The starting design, a 74-residue minibinder, lay against a HAD family phosphatase from a Bryobacterales bacterium, engaging it through an arginine-rich N-terminal loop and two helices.

Target sequence: MTNSSPQALLFDFDGVLADTEPLHWRCWRDVLAPEGIDLDWEYYQRECIGLSEREFLLALGRRVEPARSLEELWPLYPLKKKQFADGATSGRVVSGETLECLKSIVKLPLAVVTSSVRQEIEPILLKDQVHDLMRTCVYGDEVPRLKPAPDPYRIAMERLGVTEAVVFEDSEAGMTSARAAGCRVVQVGHPSELPELVRGVLAGMG

Starting design: MSSSSRRRRGKSDLMVLVEDTLDDIGSELMYAAYKLLTELGRRGDREEAARIDKSIFDAWEEVYDRIRRLAEAA

Modelled complex:
Amino acid sequence: MTNSSPQALLFDFDGVLADTEPLHWRCWRDVLAPEGIDLDWEYYQRECIGLSEREFLLALGRRVEPARSLEELWPLYPLKKKQFADGATSGRVVSGETLECLKSIVKLPLAVVTSSVRQEIEPILLKDQVHDLMRTCVYGDEVPRLKPAPDPYRIAMERLGVTEAVVFEDSEAGMTSARAAGCRVVQVGHPSELPELVRGVLAGMG
Amino acid sequence: MSSSSRRRRGKSDLMVLVEDTLDDIGSELMYAAYKLLTELGRRGDREEAARIDKSIFDAWEEVYDRIRRLAEAA
């Protein structure tokens, strides 16, 4: 009788299933070190997260001595992109704790809903053994409109055949998208919080 | 690449996609130009090679700005 118990759990990738910012920092650190630029994690974390790569290089170039122009720094970005791709496929991106949490959910279908393109994310999901736990994965390149439009979460629910879902999201655009699709939203501050948040949702189902 | 999955405060998903796409294209262009023109300058006229490299950067920046404005109007 009751109630609006969820019929599925839907997960964003970045900031929810995985934290990729330390990998982004390590890649930039390693590319910048031969250029004589020391990129420490505290500065990166405080000032650089949330910037586009162009904005990051502009800010970094003004900070270093002697100052460097975007023109000078731009050629480093393809090197950083390669370092990131190699790192993302050579080690675990989704933590073991998160993986064990997902494996413990046996009563509900699960899905990933990401703004990232399939080519970028699907290899990570397969390598880290997350893909097999998902009934479906919705990638940014297969939706008509990205978050904050409801399209990504509506497509996930249509594929699952459900009308009631809980979404785990970390971004305002993602939370707006999920609400517009009619989902209950749980905000995630960091991927390490996810197991406890999931357990809270499951316990509330009674 | 991986940048489209990262959080950008104060920007629409369309603007993030446009900027990331343009940054990917522009960085590859500048990297190739830098490698080619450095080698040509080493073999010949370093000053002319540097001027060409700057001209390519300036031209790309103009195209970048125009495309970004087109996206803002959408």

In the binder's loop, R6 formed salt bridges with target E21 and E53. The first helix ran along target W74, P75, Y77, P78 and K81, while the second reached target R54, L70, E71 and W74. All structures and binding effects described here were computed, and however plausible, they remain unmeasured predictions.

The first candidate carried Y31H + E61M. Y31 had rested on target P75 and P78, and E61 had formed a salt bridge with target R54. The pair was expected to reduce affinity relative to the starting design. H31 made no stable contact, while M61 lay against target R54, L70 and W74. Losing either the ring's contact with the prolines or the charge pair could have been responsible.

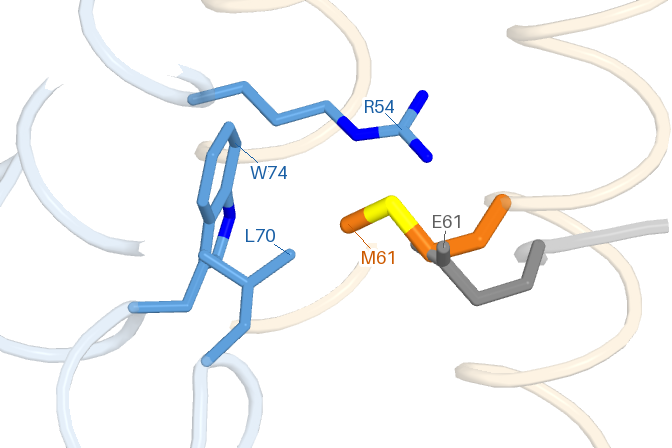
E61M beside target R54, L70 and W74, with the old side chain in gray, the new one in orange and target residues in blue. Only one of the repeated predictions is pictured each time, with dashes for its possible hydrogen bonds; the description keeps to bonds found in a majority of the models.

S5L + E28K replaced a serine that hydrogen-bonded to target D14 and S116 and a glutamate that paired with target K81 and touched P78. Predicted affinity was essentially unchanged, and the starting design remained the running best. L5 met target I121, and K28 put a positive charge near target K81. Either the lost polar contacts mattered little or the new hydrophobic contact offset them.

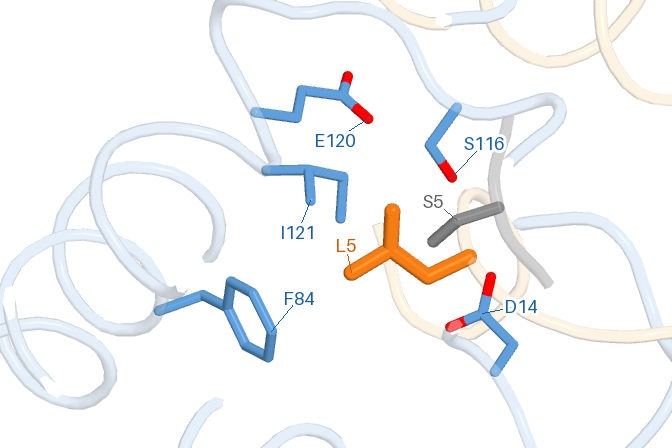
S5L with target D14, F84, S116, E120 and I121.

In K35A + D53Y, the lysine had no persistent target contact, and the aspartate sat near the like charge of target E71. This candidate was predicted to stabilize the complex greatly and became the running best. A35 stayed clear of the target, while Y53 lay against target E71 and hydrogen-bonded to its backbone. Binder R7 also gained a salt bridge with target D170. Relief of charge repulsion was a plausible explanation, although neither change was tested alone.

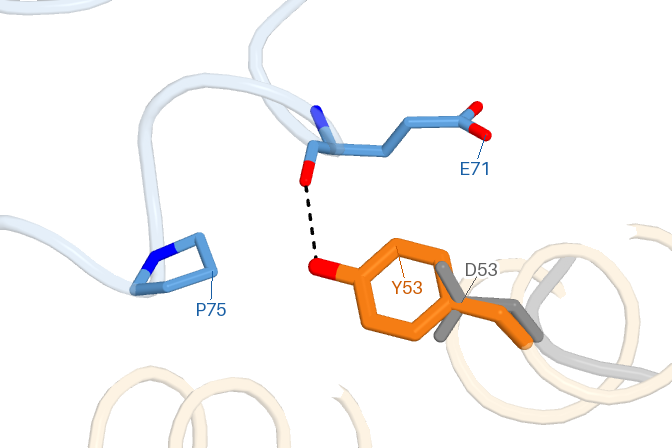
D53Y with target E71 and P75.

R8T + K54Y altered an arginine that touched target S52 and a lysine that formed a salt bridge with target E71. A large reduction in affinity was expected. The binder could no longer be placed with confidence, so no new contacts could be assigned. Removing two positive charges may have been costly against a target presenting several acidic residues.

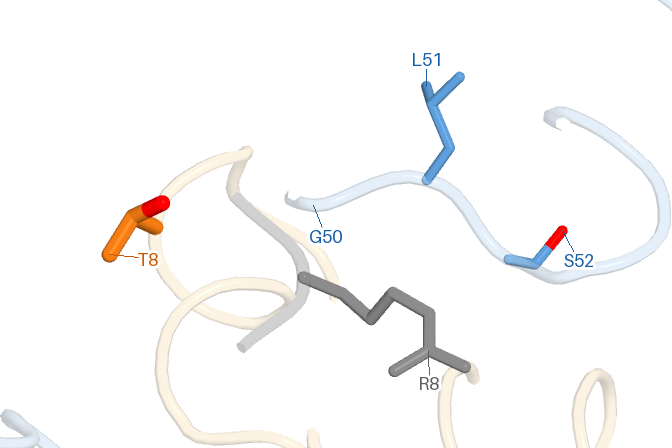
R8T laid onto the earlier design's pose, with target G50, L51 and S52.

K11Y + E61I changed the binder's side of two salt bridges, to target E55 and R54 respectively. Together they were predicted to destabilize the complex. Y11 hydrogen-bonded to target E55 and I61 touched target R54, but the binder shifted, and its R6 lost the salt bridge with target E21. Neutral contacts apparently could not replace both charge pairs.

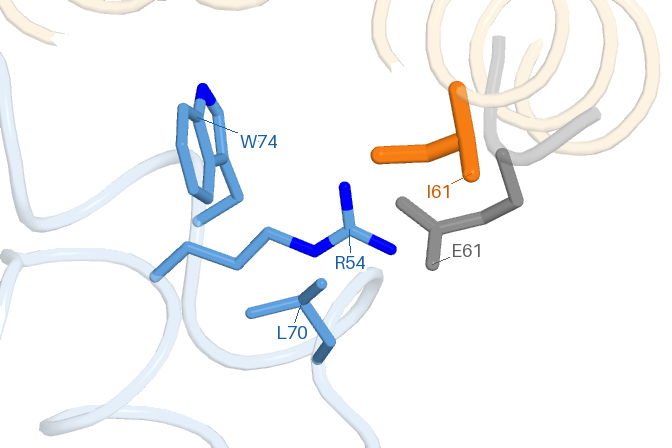
E61I with target R54, L70 and W74.

The next candidate was M15R + S27P. M15 had no stable target contact, whereas S27 nestled among target W74, Y77 and P78. The changes were expected to leave affinity about level with the running best. R15 found no partner, and binder P27 kept all three of the serine's neighbors. Proline often disrupts helices, but its compact ring seemed to fit here.

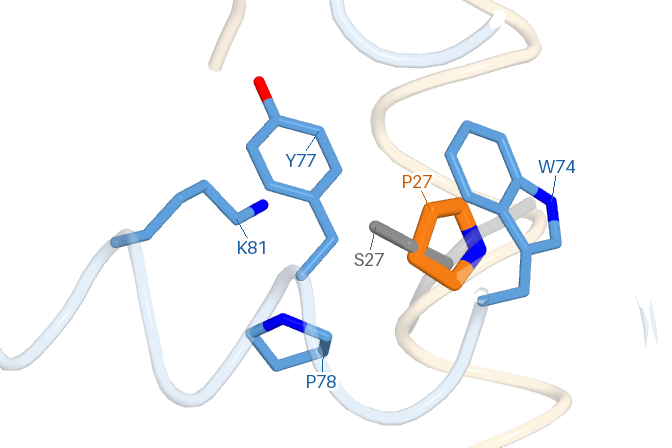
S27P with target W74, Y77, P78 and K81.

L17R, tested alone, replaced a leucine that did not consistently reach the target. No appreciable change in the stability of the complex was predicted, and it was not retained. R17 hydrogen-bonded to the backbone of target S115 and lay against L146. Binder S27, however, lost contact with target W74 and P78, so gains and losses may have canceled.

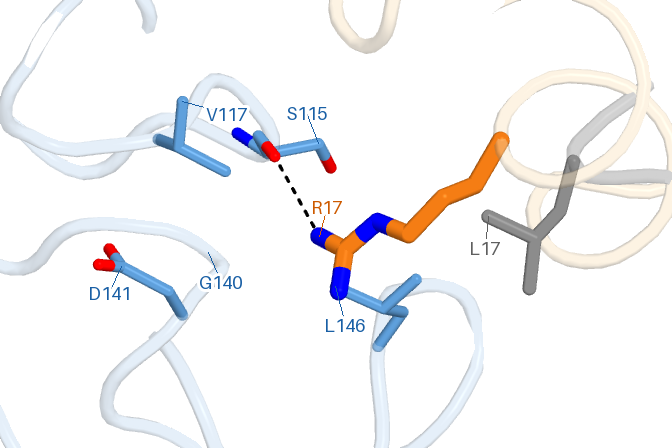
L17R with target S115, V117, G140, D141 and L146.

M15E put an acidic residue in place of the methionine, which still lacked a target partner. It was expected to enhance affinity and was carried into the running best. E15 made no lasting contact either, but binder R8 reached target G50, and binder D13 gained a hydrogen bond to target S115 and contact with L146. The effect was presumably indirect, and the contacts did not reveal how it arose.

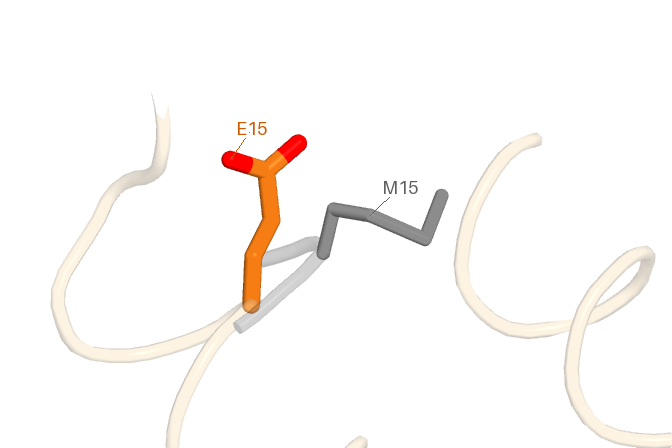
M15E, with no target residue close enough to be drawn.

K11R exchanged one basic residue for another at the salt bridge with target E55. The complex was predicted to be about as stable as before, and lysine was kept. R11 formed the same bridge, suggesting that either long, positive side chain could serve.

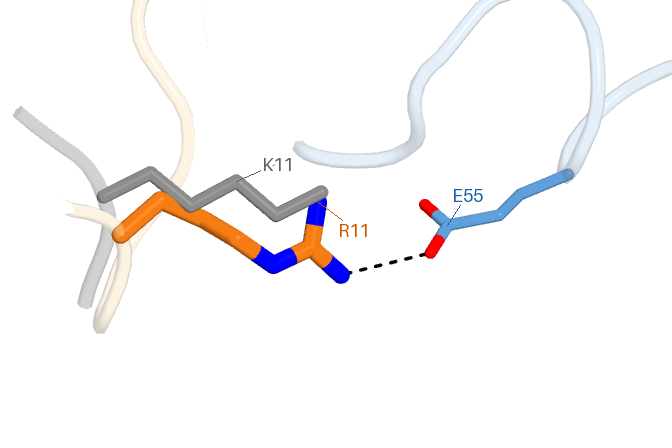
K11R with target E55.

Y31T replaced the tyrosine that, in the running best, covered target P75, P78 and L79. This single change was expected to reduce affinity sharply. T31 only grazed the two prolines, and binder E28 and M30 lost their contacts with target P78 and P75, respectively. Aromatic rings stack well against proline, and threonine, like the earlier histidine, was probably too small to cover the patch.

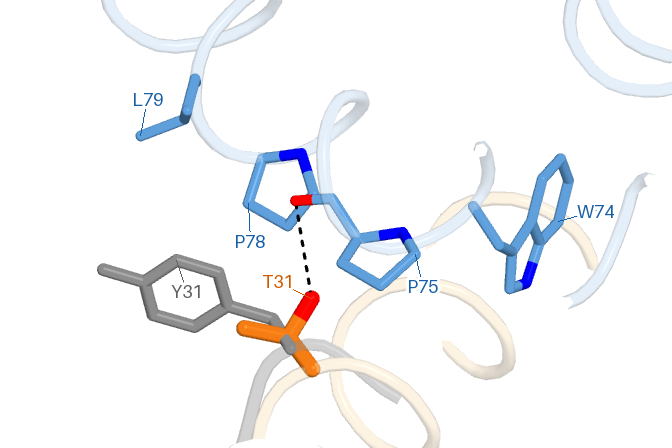
Y31T with target W74, P75, P78 and L79.

E61Y placed an aromatic ring where the glutamate had paired with target R54. The prediction was a strongly destabilized complex. Y61 touched target R54 and L70, but the salt bridge was gone, and binder D23 also lost contact with that arginine. As with methionine and isoleucine, an uncharged side chain seemed a poor substitute for the carboxylate.

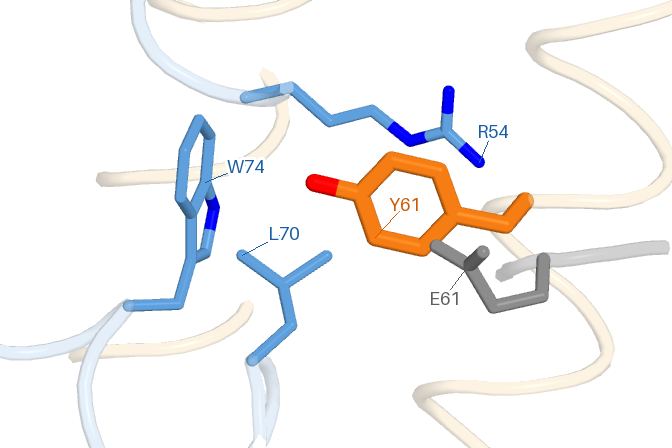
E61Y with target R54, L70 and W74.

R8A + E61M combined a change to the arginine lying along target G50, L51 and S52 with another at the salt bridge to target R54. Affinity was expected to fall steeply. A8 had no stable contact, M61 merely touched target R54, and the binder moved, losing the hydrogen bonds from its S5 and the bridge from its R6 to target E21. The missing charge at position 61 might have sufficed, leaving the role of R8 uncertain.

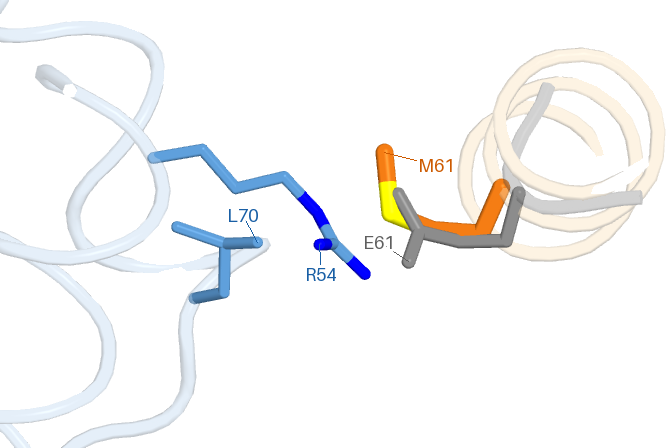
E61M with target R54 and L70.

R6V + R7Y changed adjacent loop arginines. R6 had formed salt bridges with target E21 and E53 and hydrogen bonds with H24 and Y44, while R7 had paired with target D12 and D170 and hydrogen-bonded to S171. The candidate was predicted to destabilize the complex. V6 held no contact, and Y7 only brushed target G50. Neither could presumably satisfy the acidic groups that the arginines had engaged.

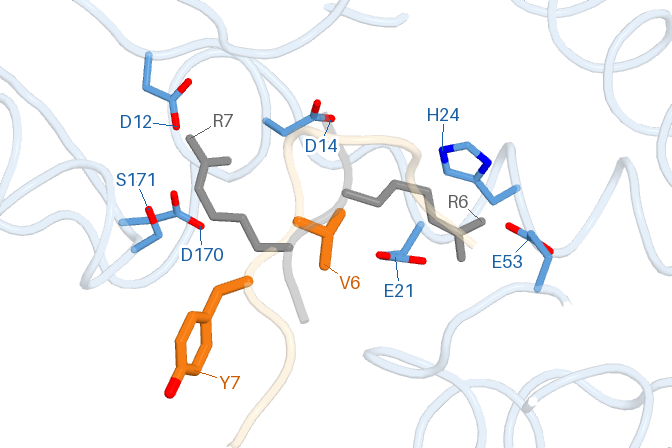
R6V + R7Y with target D12, D14, E21, H24, E53, D170 and S171.

S3G + S27F replaced one serine that hydrogen-bonded to target S116 and another that sat among target W74, Y77 and P78. These changes were expected to reduce affinity substantially. G3 scarcely reached target E120, and F27 met the two aromatic residues but not P78. Binder D23 and E28 also lost contacts. Phenylalanine may have crowded a site that had accepted proline, although the lost hydrogen bond could also have contributed.

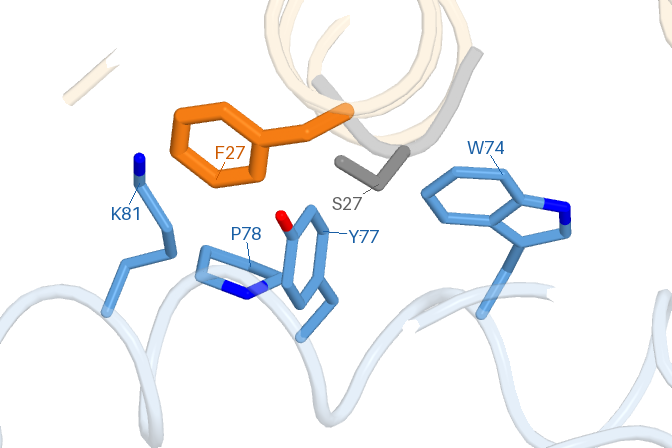
S27F with target W74, Y77, P78 and K81.

R6V + D23E again removed the arginine paired with target E21 and E53, and lengthened an aspartate that touched target R54 and W74 and hydrogen-bonded to the R54 backbone. A less stable complex was predicted. E23 kept those contacts and added hydrogen bonds to target S52 and the E53 backbone, while V6 leaned on target E21, I49 and G50. The additions evidently did not compensate for the lost salt bridges and for hydrogen bonds lost at binder S5 and D13.

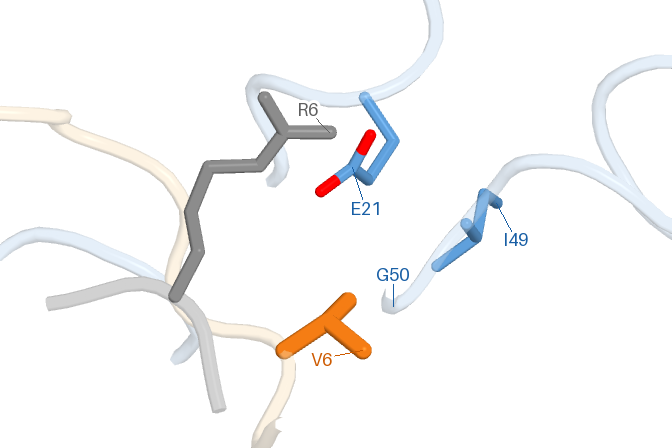
R6V with target E21, I49 and G50, the old binder laid onto the new pose.

D23Q + M30L altered the same aspartate along with a methionine spanning target W74 and P75. The pair was expected to reduce affinity by a wide margin. Q23 hydrogen-bonded to the backbone of target E53 and R54, but its other contacts moved from R54 toward E53 and Y77. L30 touched only target W74, and binder Y31 lost target L79. Either the missing negative charge or leucine's shorter reach could have loosened the helix.

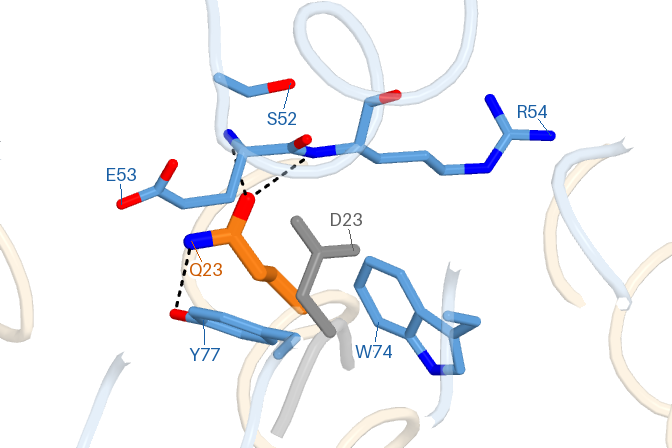
D23Q with target S52, E53, R54, W74 and Y77.

L17R + Y34K changed a leucine that now grazed target L146 and a tyrosine that rested on target P75. Predicted to stabilize the complex, this candidate became the running best. R17 again engaged the target S115 backbone and L146, K34 kept the contact with P75, and binder D23 added a hydrogen bond to the target E53 backbone. Because L17R had been neutral before M15E was adopted, the gain could have reflected Y34K, the new background or the combination.

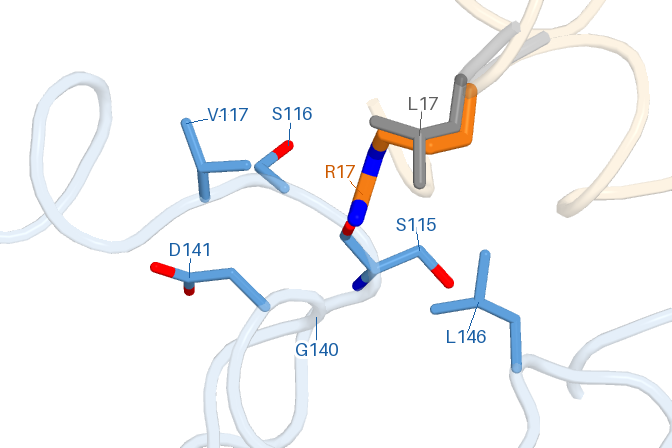
L17R with target S115, S116, V117, G140, D141 and L146.

D13S + K54R replaced an aspartate that hydrogen-bonded to target S115 and touched L146 and K147, and the lysine paired with target E71. Expected affinity hardly moved, and neither change was adopted. S13 touched target L146 and hydrogen-bonded to the K147 backbone, although binder R17 lost its contacts. The new arginine preserved the salt bridge with target E71, which probably helped keep the exchange even.

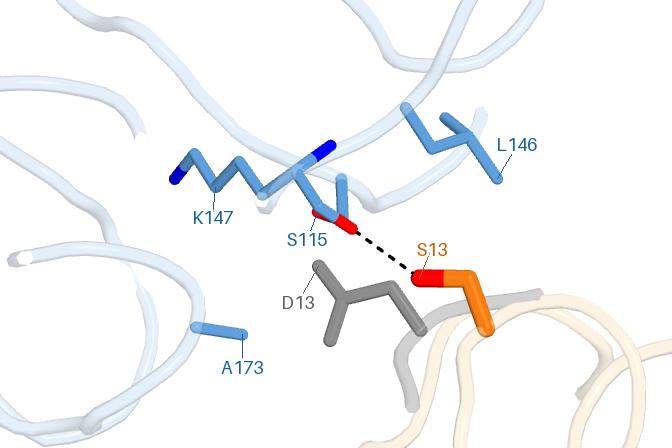
D13S with target S115, L146, K147 and A173.

The best design overall carried M15E + L17R + Y34K + K35A + D53Y. Its interface was modelled with confidence, and it was expected to enhance affinity greatly over the starting design.

Final design: MSSSSRRRRGKSDLEVRVEDTLDDIGSELMYAAKALLTELGRRGDREEAARIYKSIFDAWEEVYDRIRRLAEAA

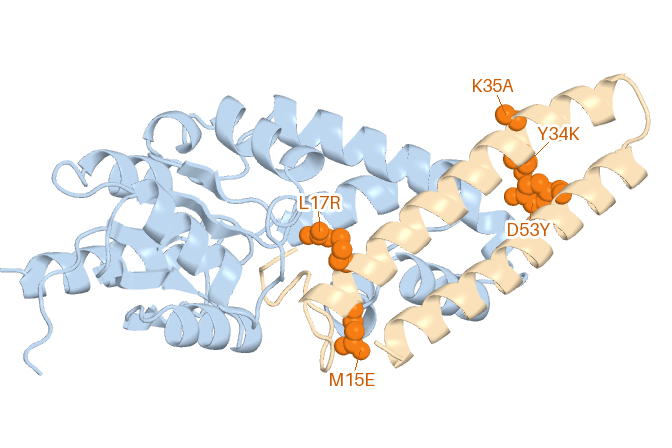
The whole final complex, with the target in pale blue, the binder in pale orange and side chains that differ from the start as orange spheres.

The predictions favored a binder that combined complementary charges with close coverage of the target surface from W74 to L79. The clearest requirements, each supported by a single change, were tyrosine at binder position 31, over target P75, P78 and L79, and glutamate at 61, facing target R54. Evidence from paired changes favored arginine at 6 for target E21 and E53, arginine at 8 along target G50 to S52, and tyrosine rather than an acid at 53, beside target E71. It also favored keeping aspartate at 23, a compact residue at 27 and methionine at 30, all around target W74. Lysine or arginine served at 11 and 54, opposite target E55 and E71, and glutamate helped at 15 without touching the target. The changes to avoid were shrinking the ring at 31, neutralizing 61, stripping arginines from the loop and, less certainly, adding bulk at 27.